Side-chain replacements in a minibinder against a YpoC-like protein

The target is a bacterial YpoC-like domain-containing protein.

Target sequence: MITKSDFEKQEESLDQLSKNKRLTSQEGKSQLDAYFYLLQSYFCEINNISSIDFDSLDNYPIVPINFKERFEYINERCHHFMGYRQMKTLASELIKMNAAYKTRQAHQKK

Starting minibinder sequence: SEEERERLRAAWDTLYLMQYIVENDSYNPEDPPGADGDGPKLTKAQILARLRELRQQAKELGIRALLRAVEDAIEKVQQ

Backbone model:
């Protein structure tokens, strides 16, 4: 089960690499690939799917606004600070959206 | 269209470049300029002007996620 802490651990290292302008190094690229994999895995976990179908996004309960276009942006910039910033923004949005979704579901049981 | 997609990507690039400059060099003249050459050194006023132009572009493109991100960036710079 992926948590906010899992993102924070990877972000701590990546943020240091970004501050030191090392995101384009081999270490930076490897960690960015792992972070992007973590983001995709979280999206699938919270939506209870095995893979993302971009033609079926309306069928998922938890989808950030403009998700398809933002995902494509990341693919084109996956080893650069610009892609990393979009990844972090989406991770933060997904965590908040999932928390809100769970709260609504808990209240509806009453 | 492909032209709209290119404009959108350039707008995201501009936003993230402005944020990078704010976080690394733009407001502190004592920092070494562009150590890895990632962007120009800009004043706070220049960054805000650029972000306000970007806000208008986000409105014209109708991209809500970009508009919100730009508005958040403006607010942070003004703090």
């Amino acid at each position: 089960m992926i948590t906010k802490s899992d993102f924070e651990k990877q972000e701590e290292s990546l943020d240091q690499l970004s501050k030191n302008k090392r995101l384009t190094s081999q270490e930076g690229k490897s960690q960015l690939d792992a972070y992007f994999y973590l983001l995709q895995s979280y999206f699938c976990e919270i939506n209870n799917i095995s893979s993302i179908d971009f033609d079926s996004l309306d069928n998922y309960p938890i989808v950030p606004i403009n998700f398809k276009e933002r995902f494509e942006y990341i693919n084109e910039r996956c080893h650069h600070f610009m892609g990393y910033r979009q990844m972090k923004t989406l991770a933060s949005e997904l965590i908040k959206m999932n928390a809100a979704y769970k709260t609504r579901q808990a209240h509806q049981k009453k | 269209s492909e032209e709209e997609r290119e404009r959108l990507r350039a707008a995201w690039d501009t936003l993230y470049l402005m944020q990078y400059i704010v976080e690394n060099d733009s407001y502190n003249p004592e920092d070494p300029p562009g150590a890895d050459g990632d962007g120009p050194k800009l004043t706070k006023a220049q960054i805000l002007a650029r972000l306000r132009e970007l806000r208008q572009q986000a409105k014209e493109l109708g991209i809500r996620a970009l508009l919100r991100a730009v508005e958040d960036a403006i607010e942070k710079v003004q703090q």

Every structure and outcome here is a computed prediction, not a laboratory measurement.

The first candidate, D13Q+Y16R+Y20E, is predicted to engage the target far less strongly than the starting design. All three positions lie on the binder's first helix. Its Asp13 hydrogen-bonds to target Tyr73, forms a salt bridge with target Arg77 and rests against target Met82. Its Tyr16 lies against target Tyr73, Met82, Arg85 and Gln86, hydrogen-bonding to the last, and its Tyr20 meets target Phe81. With the acid neutralized and both rings exchanged for charged groups, no reliable binding arrangement emerges. The loss cannot be assigned to any one replacement, and the starting design stays.

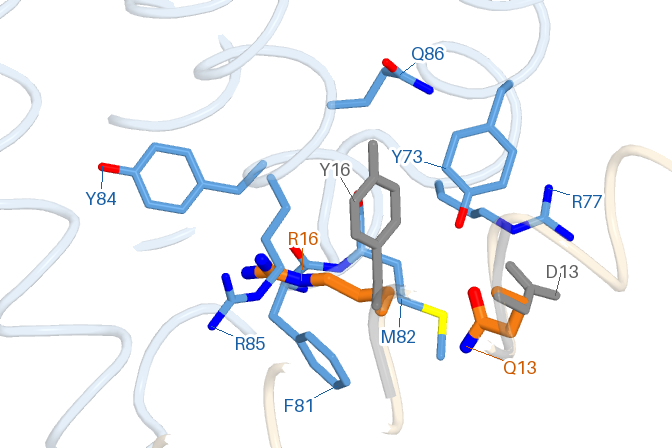
Y16R and D13Q laid onto the earlier pose near target Tyr73, Arg77, Met82 and Gln86, with old side chains gray, new ones orange and target residues blue. These views use one predicted model apiece and draw its polar contacts as dashes; only those that persist from model to model count as bonds in the text.

For R9V+Y16F+D38Y, predicted affinity is lower than for the starting design. Binder Arg9, on the first helix, forms salt bridges with target Glu72 and Glu76, which valine cannot make. Phenylalanine at binder position 16 keeps the ring but lacks a hydroxyl to offer target Gln86, while binder Asp38 is a loop residue with no lasting contact. The candidate's placement is uncertain, and so is the cause. It is dropped.

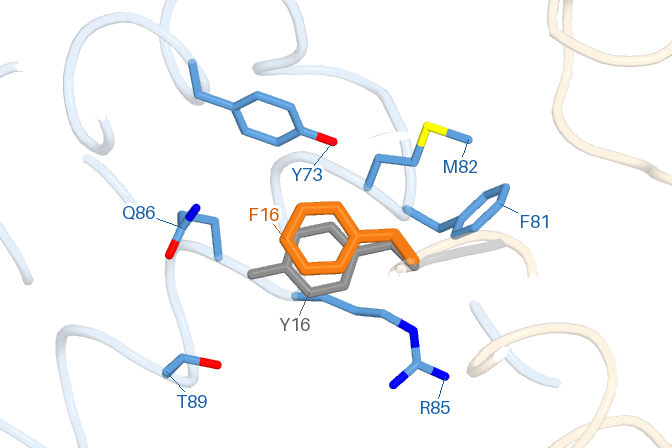
Y16F laid onto the earlier pose among target Tyr73, Met82, Arg85 and Gln86.

With D36S, predicted binding holds about steady. Neither aspartate nor serine at this binder loop position keeps in contact with the target, which probably explains why removing the charge matters little. The replacement is not kept.

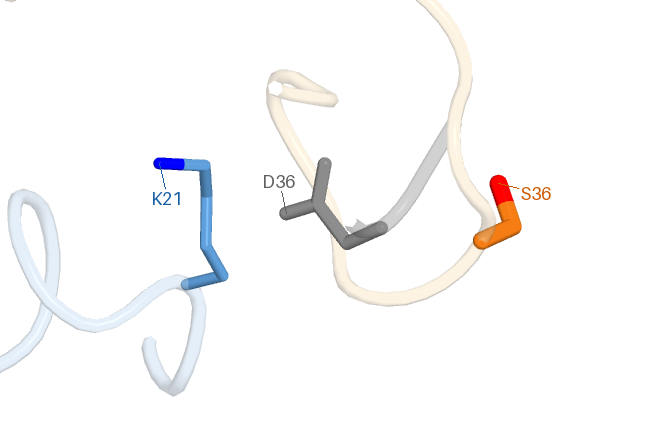
D36S, shown with target Lys21.

The D13A candidate is expected to bind far less strongly than the starting design. Alanine removes the carboxylate that pairs with target Arg77 and can accept a hydrogen bond from target Tyr73, and the binder finds no dependable position. Since nothing else changes, we can infer that this polar group anchors the first helix. Binder Asp13 stays.

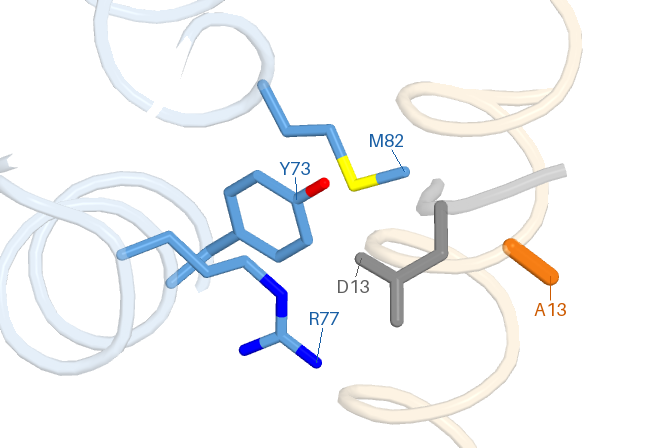
D13A laid onto the earlier pose beside target Tyr73, Arg77 and Met82.

For R9I+W12Y+Q19E, computed affinity is lower than for the starting design. Isoleucine gives up the salt bridges of binder Arg9. Tyrosine offers a smaller ring than binder Trp12, which lies against target Arg70, Tyr73 and Gln86. Binder Gln19, further along the same helix, only grazes target Arg85. The new complex is too uncertain to show which change is responsible, and none is kept.

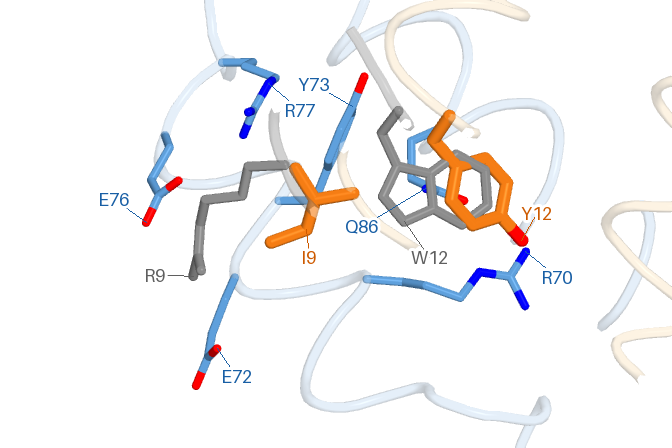
W12Y and R9I with target Arg70, Glu72, Tyr73, Glu76 and Gln86.

With Y20F, modelled binding weakens sharply. Binder Tyr20 leans on target Phe81, and phenylalanine should be able to do the same, yet the candidate has no well-defined placement. The hydroxyl appears to matter, although the ring contact does not explain why. Tyrosine stays.

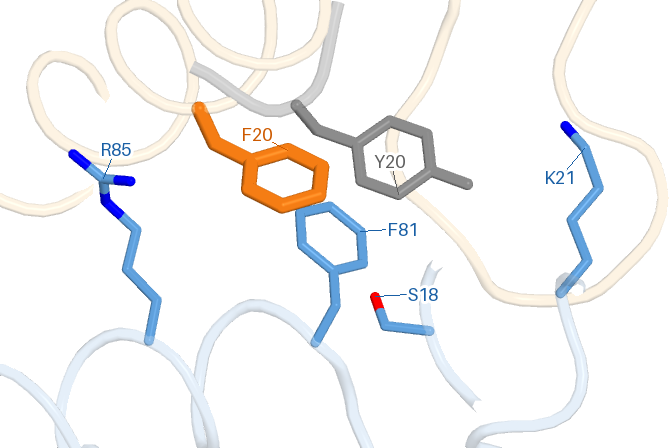
Y20F with target Lys21, Phe81 and Arg85.

The E6R candidate is predicted to engage the target more strongly than the starting design. Neither side chain at this first-helix position touches the target consistently, so direct contacts do not account for the gain. One possibility is that a positive charge suits the end of the helix near target Glu69, Glu72 and Glu76. This becomes the best design so far, and E6R is carried forward.

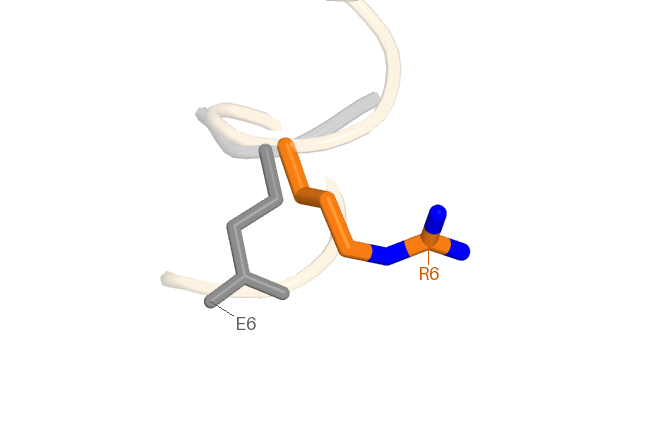
E6R, with no target residue close enough to be drawn.

For Y16R+Q19F+E23R, predicted affinity is far lower than for the best design so far. All three original binder residues meet target Arg85: Tyr16 through packing, Gln19 through a hydrogen bond and Glu23 through a salt bridge. The replacements remove these partners and bring positive charges toward a positive residue. Repulsion is a plausible contributor, but no trustworthy arrangement is available to confirm it. The set is discarded.

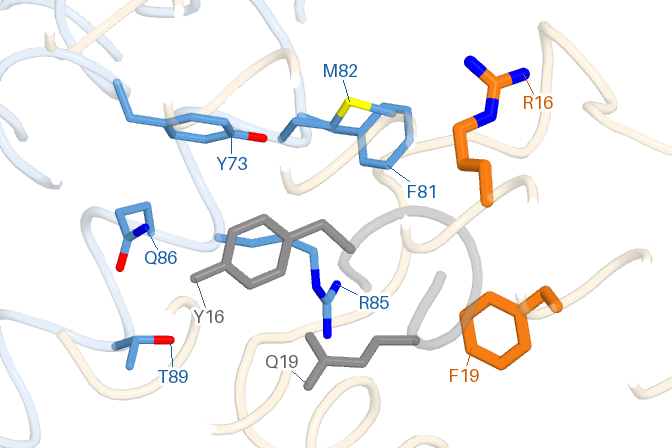
Y16R and Q19F laid onto the earlier pose near target Met82, Arg85 and Gln86.

With A65R, computed binding weakens greatly. Binder Ala65, on the third helix, nestles against target Ile65, Asn66 and Arg70 and makes a backbone hydrogen bond with that asparagine. Such a close approach probably leaves little room for arginine, whose charge could also repel target Arg70. The candidate does not dock convincingly, and alanine stays.

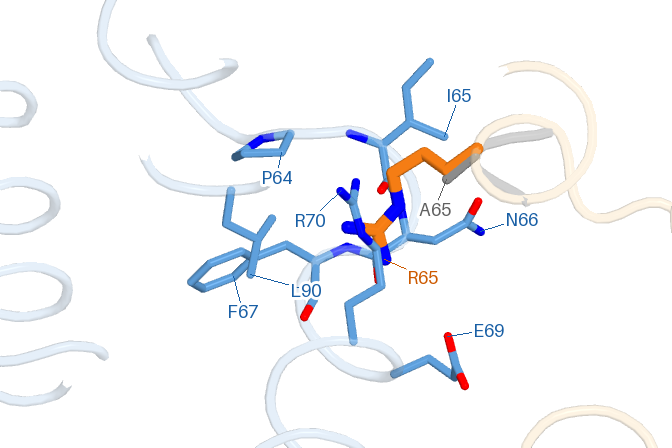
A65R laid onto the earlier pose beside target Ile65, Asn66, Glu69 and Arg70.

The D13W candidate is modelled as binding far less strongly than the best design so far. Binder Asp13 fits among target Tyr73, Arg77 and Met82. Tryptophan is much bulkier and cannot form the salt bridge, and the binder's position becomes uncertain. Extra surface seems to be no substitute for the charge pair, so the replacement is dropped.

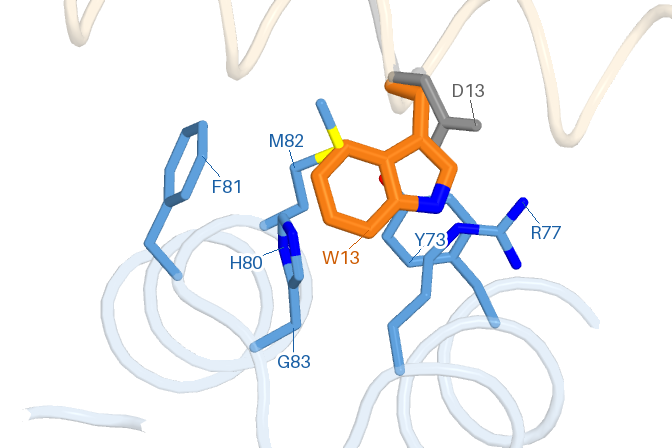
D13W laid onto the earlier pose among target Tyr73, Arg77, His80 and Met82.

For L17E, expected affinity is far lower than for the best design so far. Binder Leu17, on the first helix, only brushes target Phe81 and Met82, and glutamate does likewise, so the contacts leave the drop unexplained. A charge beside these nonpolar side chains may be costly because it loses some access to water. Glutamate is not kept.

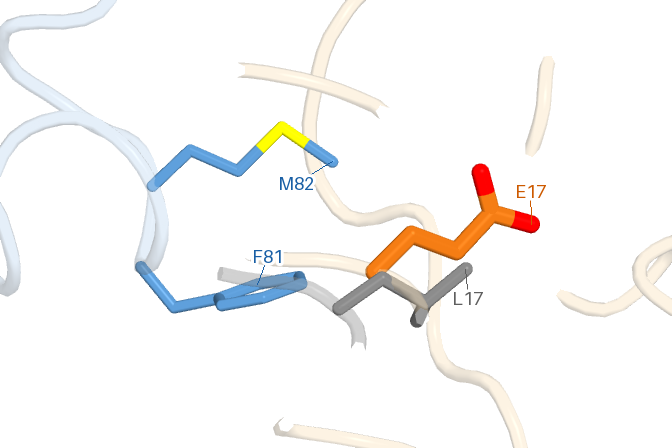
L17E beside target Phe81 and Met82.

With R9I, predicted binding improves. Binder Arg9 has salt bridges to target Glu69, Glu72 and Glu76, but it also sits near the like charge of target Arg77. Isoleucine retains the packing against target Tyr73 and Glu76. The binder shifts, and its Asp13 loses a backbone hydrogen bond to target Tyr73. Relief of repulsion and a compact nonpolar fit may outweigh the lost bonds. R9I joins E6R in the best design so far. The earlier loss with R9I+W12Y+Q19E now points toward the other two replacements, though that candidate also lacked E6R.

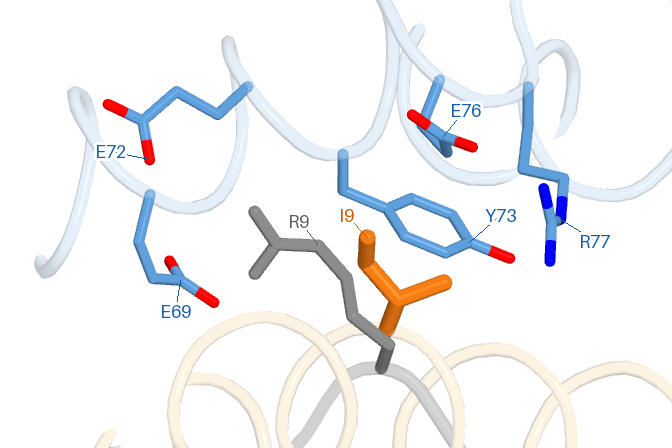
R9I with target Glu69, Glu72, Tyr73, Glu76 and Arg77.

The E30D candidate is predicted to bind about as strongly as the best design so far. Binder Glu30 lies in a loop and has no persistent partner, whereas the shorter aspartate rests against target Thr24. An added contact evidently need not bring a gain, and the replacement is not adopted here.

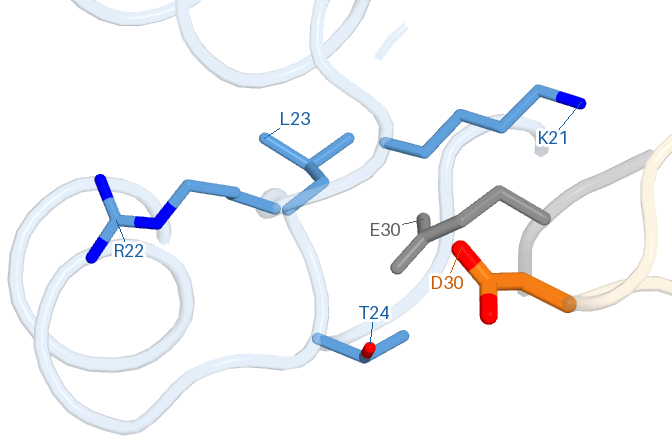
E30D near target Lys21, Arg22, Leu23 and Thr24.

For D13L, modelled affinity is far lower than for the best design so far. Leucine branches much as aspartate does and might suit target Met82, but its side chain can neither hydrogen-bond to target Tyr73 nor pair with target Arg77. No clear binding mode results, which suggests that shape alone is insufficient. Aspartate is retained.

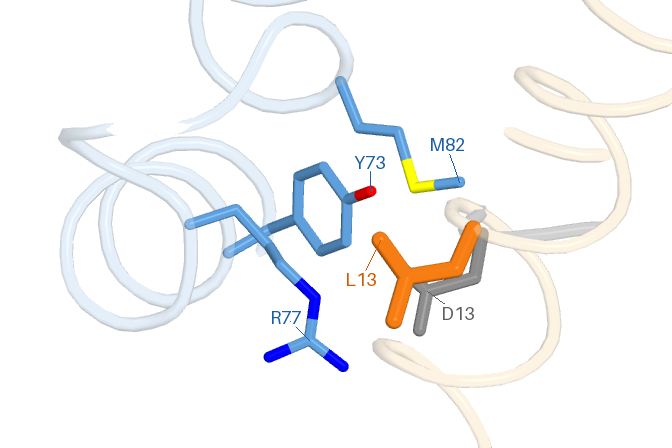
D13L laid onto the earlier pose beside target Tyr73, Arg77 and Met82.

With A65W, expected binding weakens severely. A large ring replaces the methyl group tucked against target Ile65, Asn66 and Arg70, and the binder can no longer be placed reliably. Neutral tryptophan and charged arginine both fare badly here, so crowding is the simplest shared explanation. Alanine again stays.

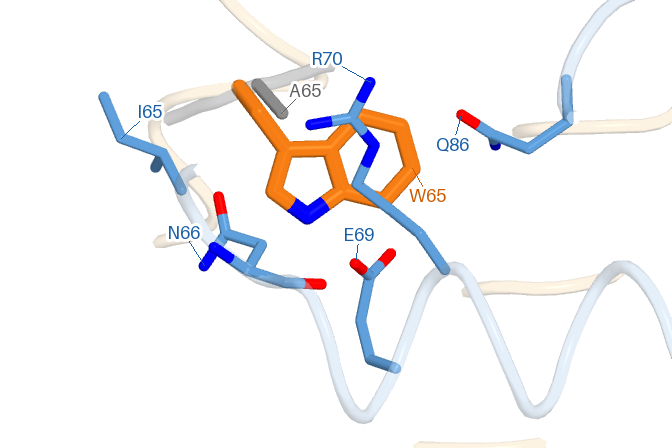
A65W laid onto the earlier pose near target Ile65, Asn66 and Arg70.

The D13E+E30T+I63N candidate is computed to engage the target far less strongly than the best design so far. Glutamate keeps the charge of binder Asp13 but adds a methylene, which could misalign it with target Tyr73 and Arg77. In the binder's loops, Glu30 has no stable contact and Ile63 only skims target Asn66. Position 13 is the natural suspect, but the changes come together and the resulting geometry is unresolved. None is kept.

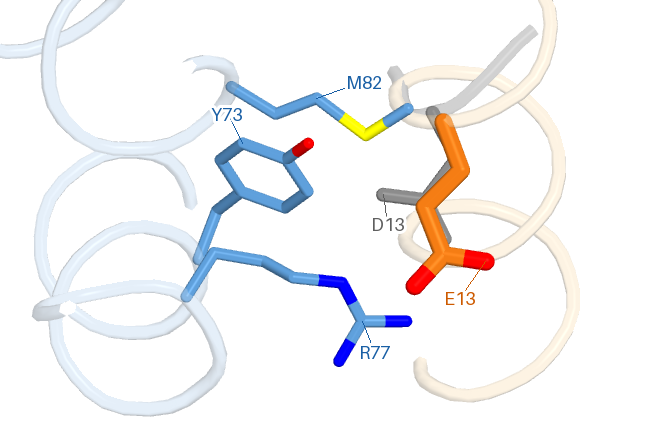
D13E laid onto the earlier pose beside target Tyr73, Arg77 and Met82.

For L17Q+E30D+P33D, predicted affinity is higher than for the best design so far. Binder Pro33, in a loop, has no regular contact with the target. Aspartate there lies along target Lys21, Arg22, Leu23 and Thr24, hydrogen-bonding to the backbone of the last two and to the threonine side chain. A short carboxylate is well suited to the exposed backbone amides of a loop. Elsewhere, binder Pro32 gains contact with target His80, and binder Gln19 gains a hydrogen bond to target Arg85. Binder Gln17 only grazes target Met82, as leucine did, and binder Asp30 has no lasting partner. The contacts point to P33D, but no candidate tests it alone. All three replacements are carried forward.

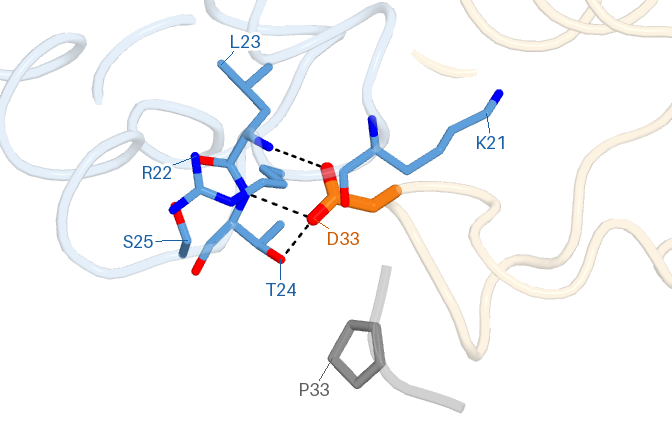
P33D, with the old binder laid onto the new pose, beside target Lys21, Arg22, Leu23 and Thr24.

With L8I, modelled binding is about unchanged. Binder Leu8, on the first helix, touches target Glu69. Isoleucine loses that contact, while binder Ile63 settles against target Asn66. The changes may offset each other, or both may be minor. Leucine stays.

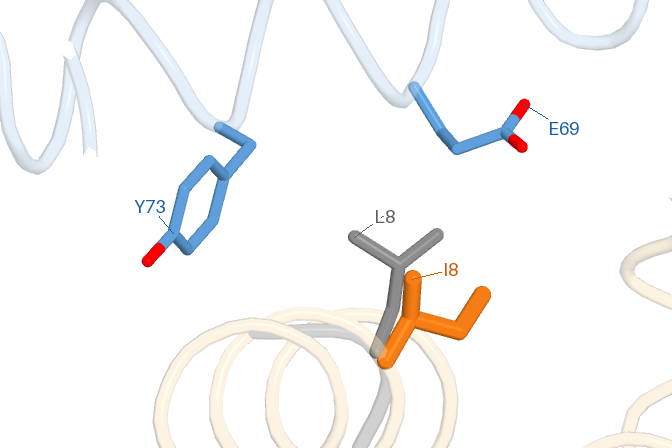
L8I with target Glu69 and Tyr73.

The best design overall carries E6R+R9I+L17Q+E30D+P33D. It is predicted to bind far more strongly than the starting design, and its interface is modelled with confidence.

Final sequence: SEEERRRLIAAWDTLYQMQYIVENDSYNPDDPDGADGDGPKLTKAQILARLRELRQQAKELGIRALLRAVEDAIEKVQQ

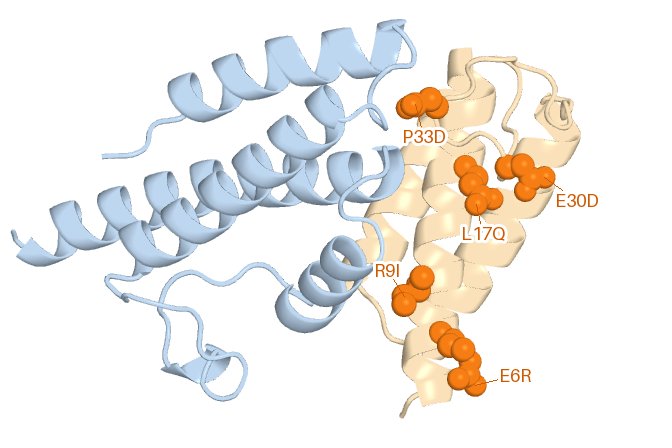
The whole final complex, with the target pale blue, the binder pale orange and the side chains that differ from the start as orange spheres.

Against this target, the predictions favor a first helix that combines aromatic packing with well-placed polar groups. Binder Asp13 pairs with target Tyr73 and Arg77, and every candidate that replaces it fares far worse. Binder Trp12 and Tyr16 cover the surface around target Tyr73 and Gln86, although neither is tested alone. Binder position 20 favors tyrosine, whose ring meets target Phe81 and which hydrogen-bonds to target Lys21 in the final design. Binder Gln19 and Glu23 supply polar and acidic partners for target Arg85.

Around this core, the predictions favor isoleucine over arginine at binder position 9, arginine over glutamate at position 6 and a small side chain at position 65. An aspartate at binder position 33, reaching the target loop from Lys21 to Thr24, probably helps as well. They disfavor bulk at binder position 65, a negative charge at 17, loss of the hydroxyl at 20 and, on the evidence of combined replacements, positive charges facing target Arg85.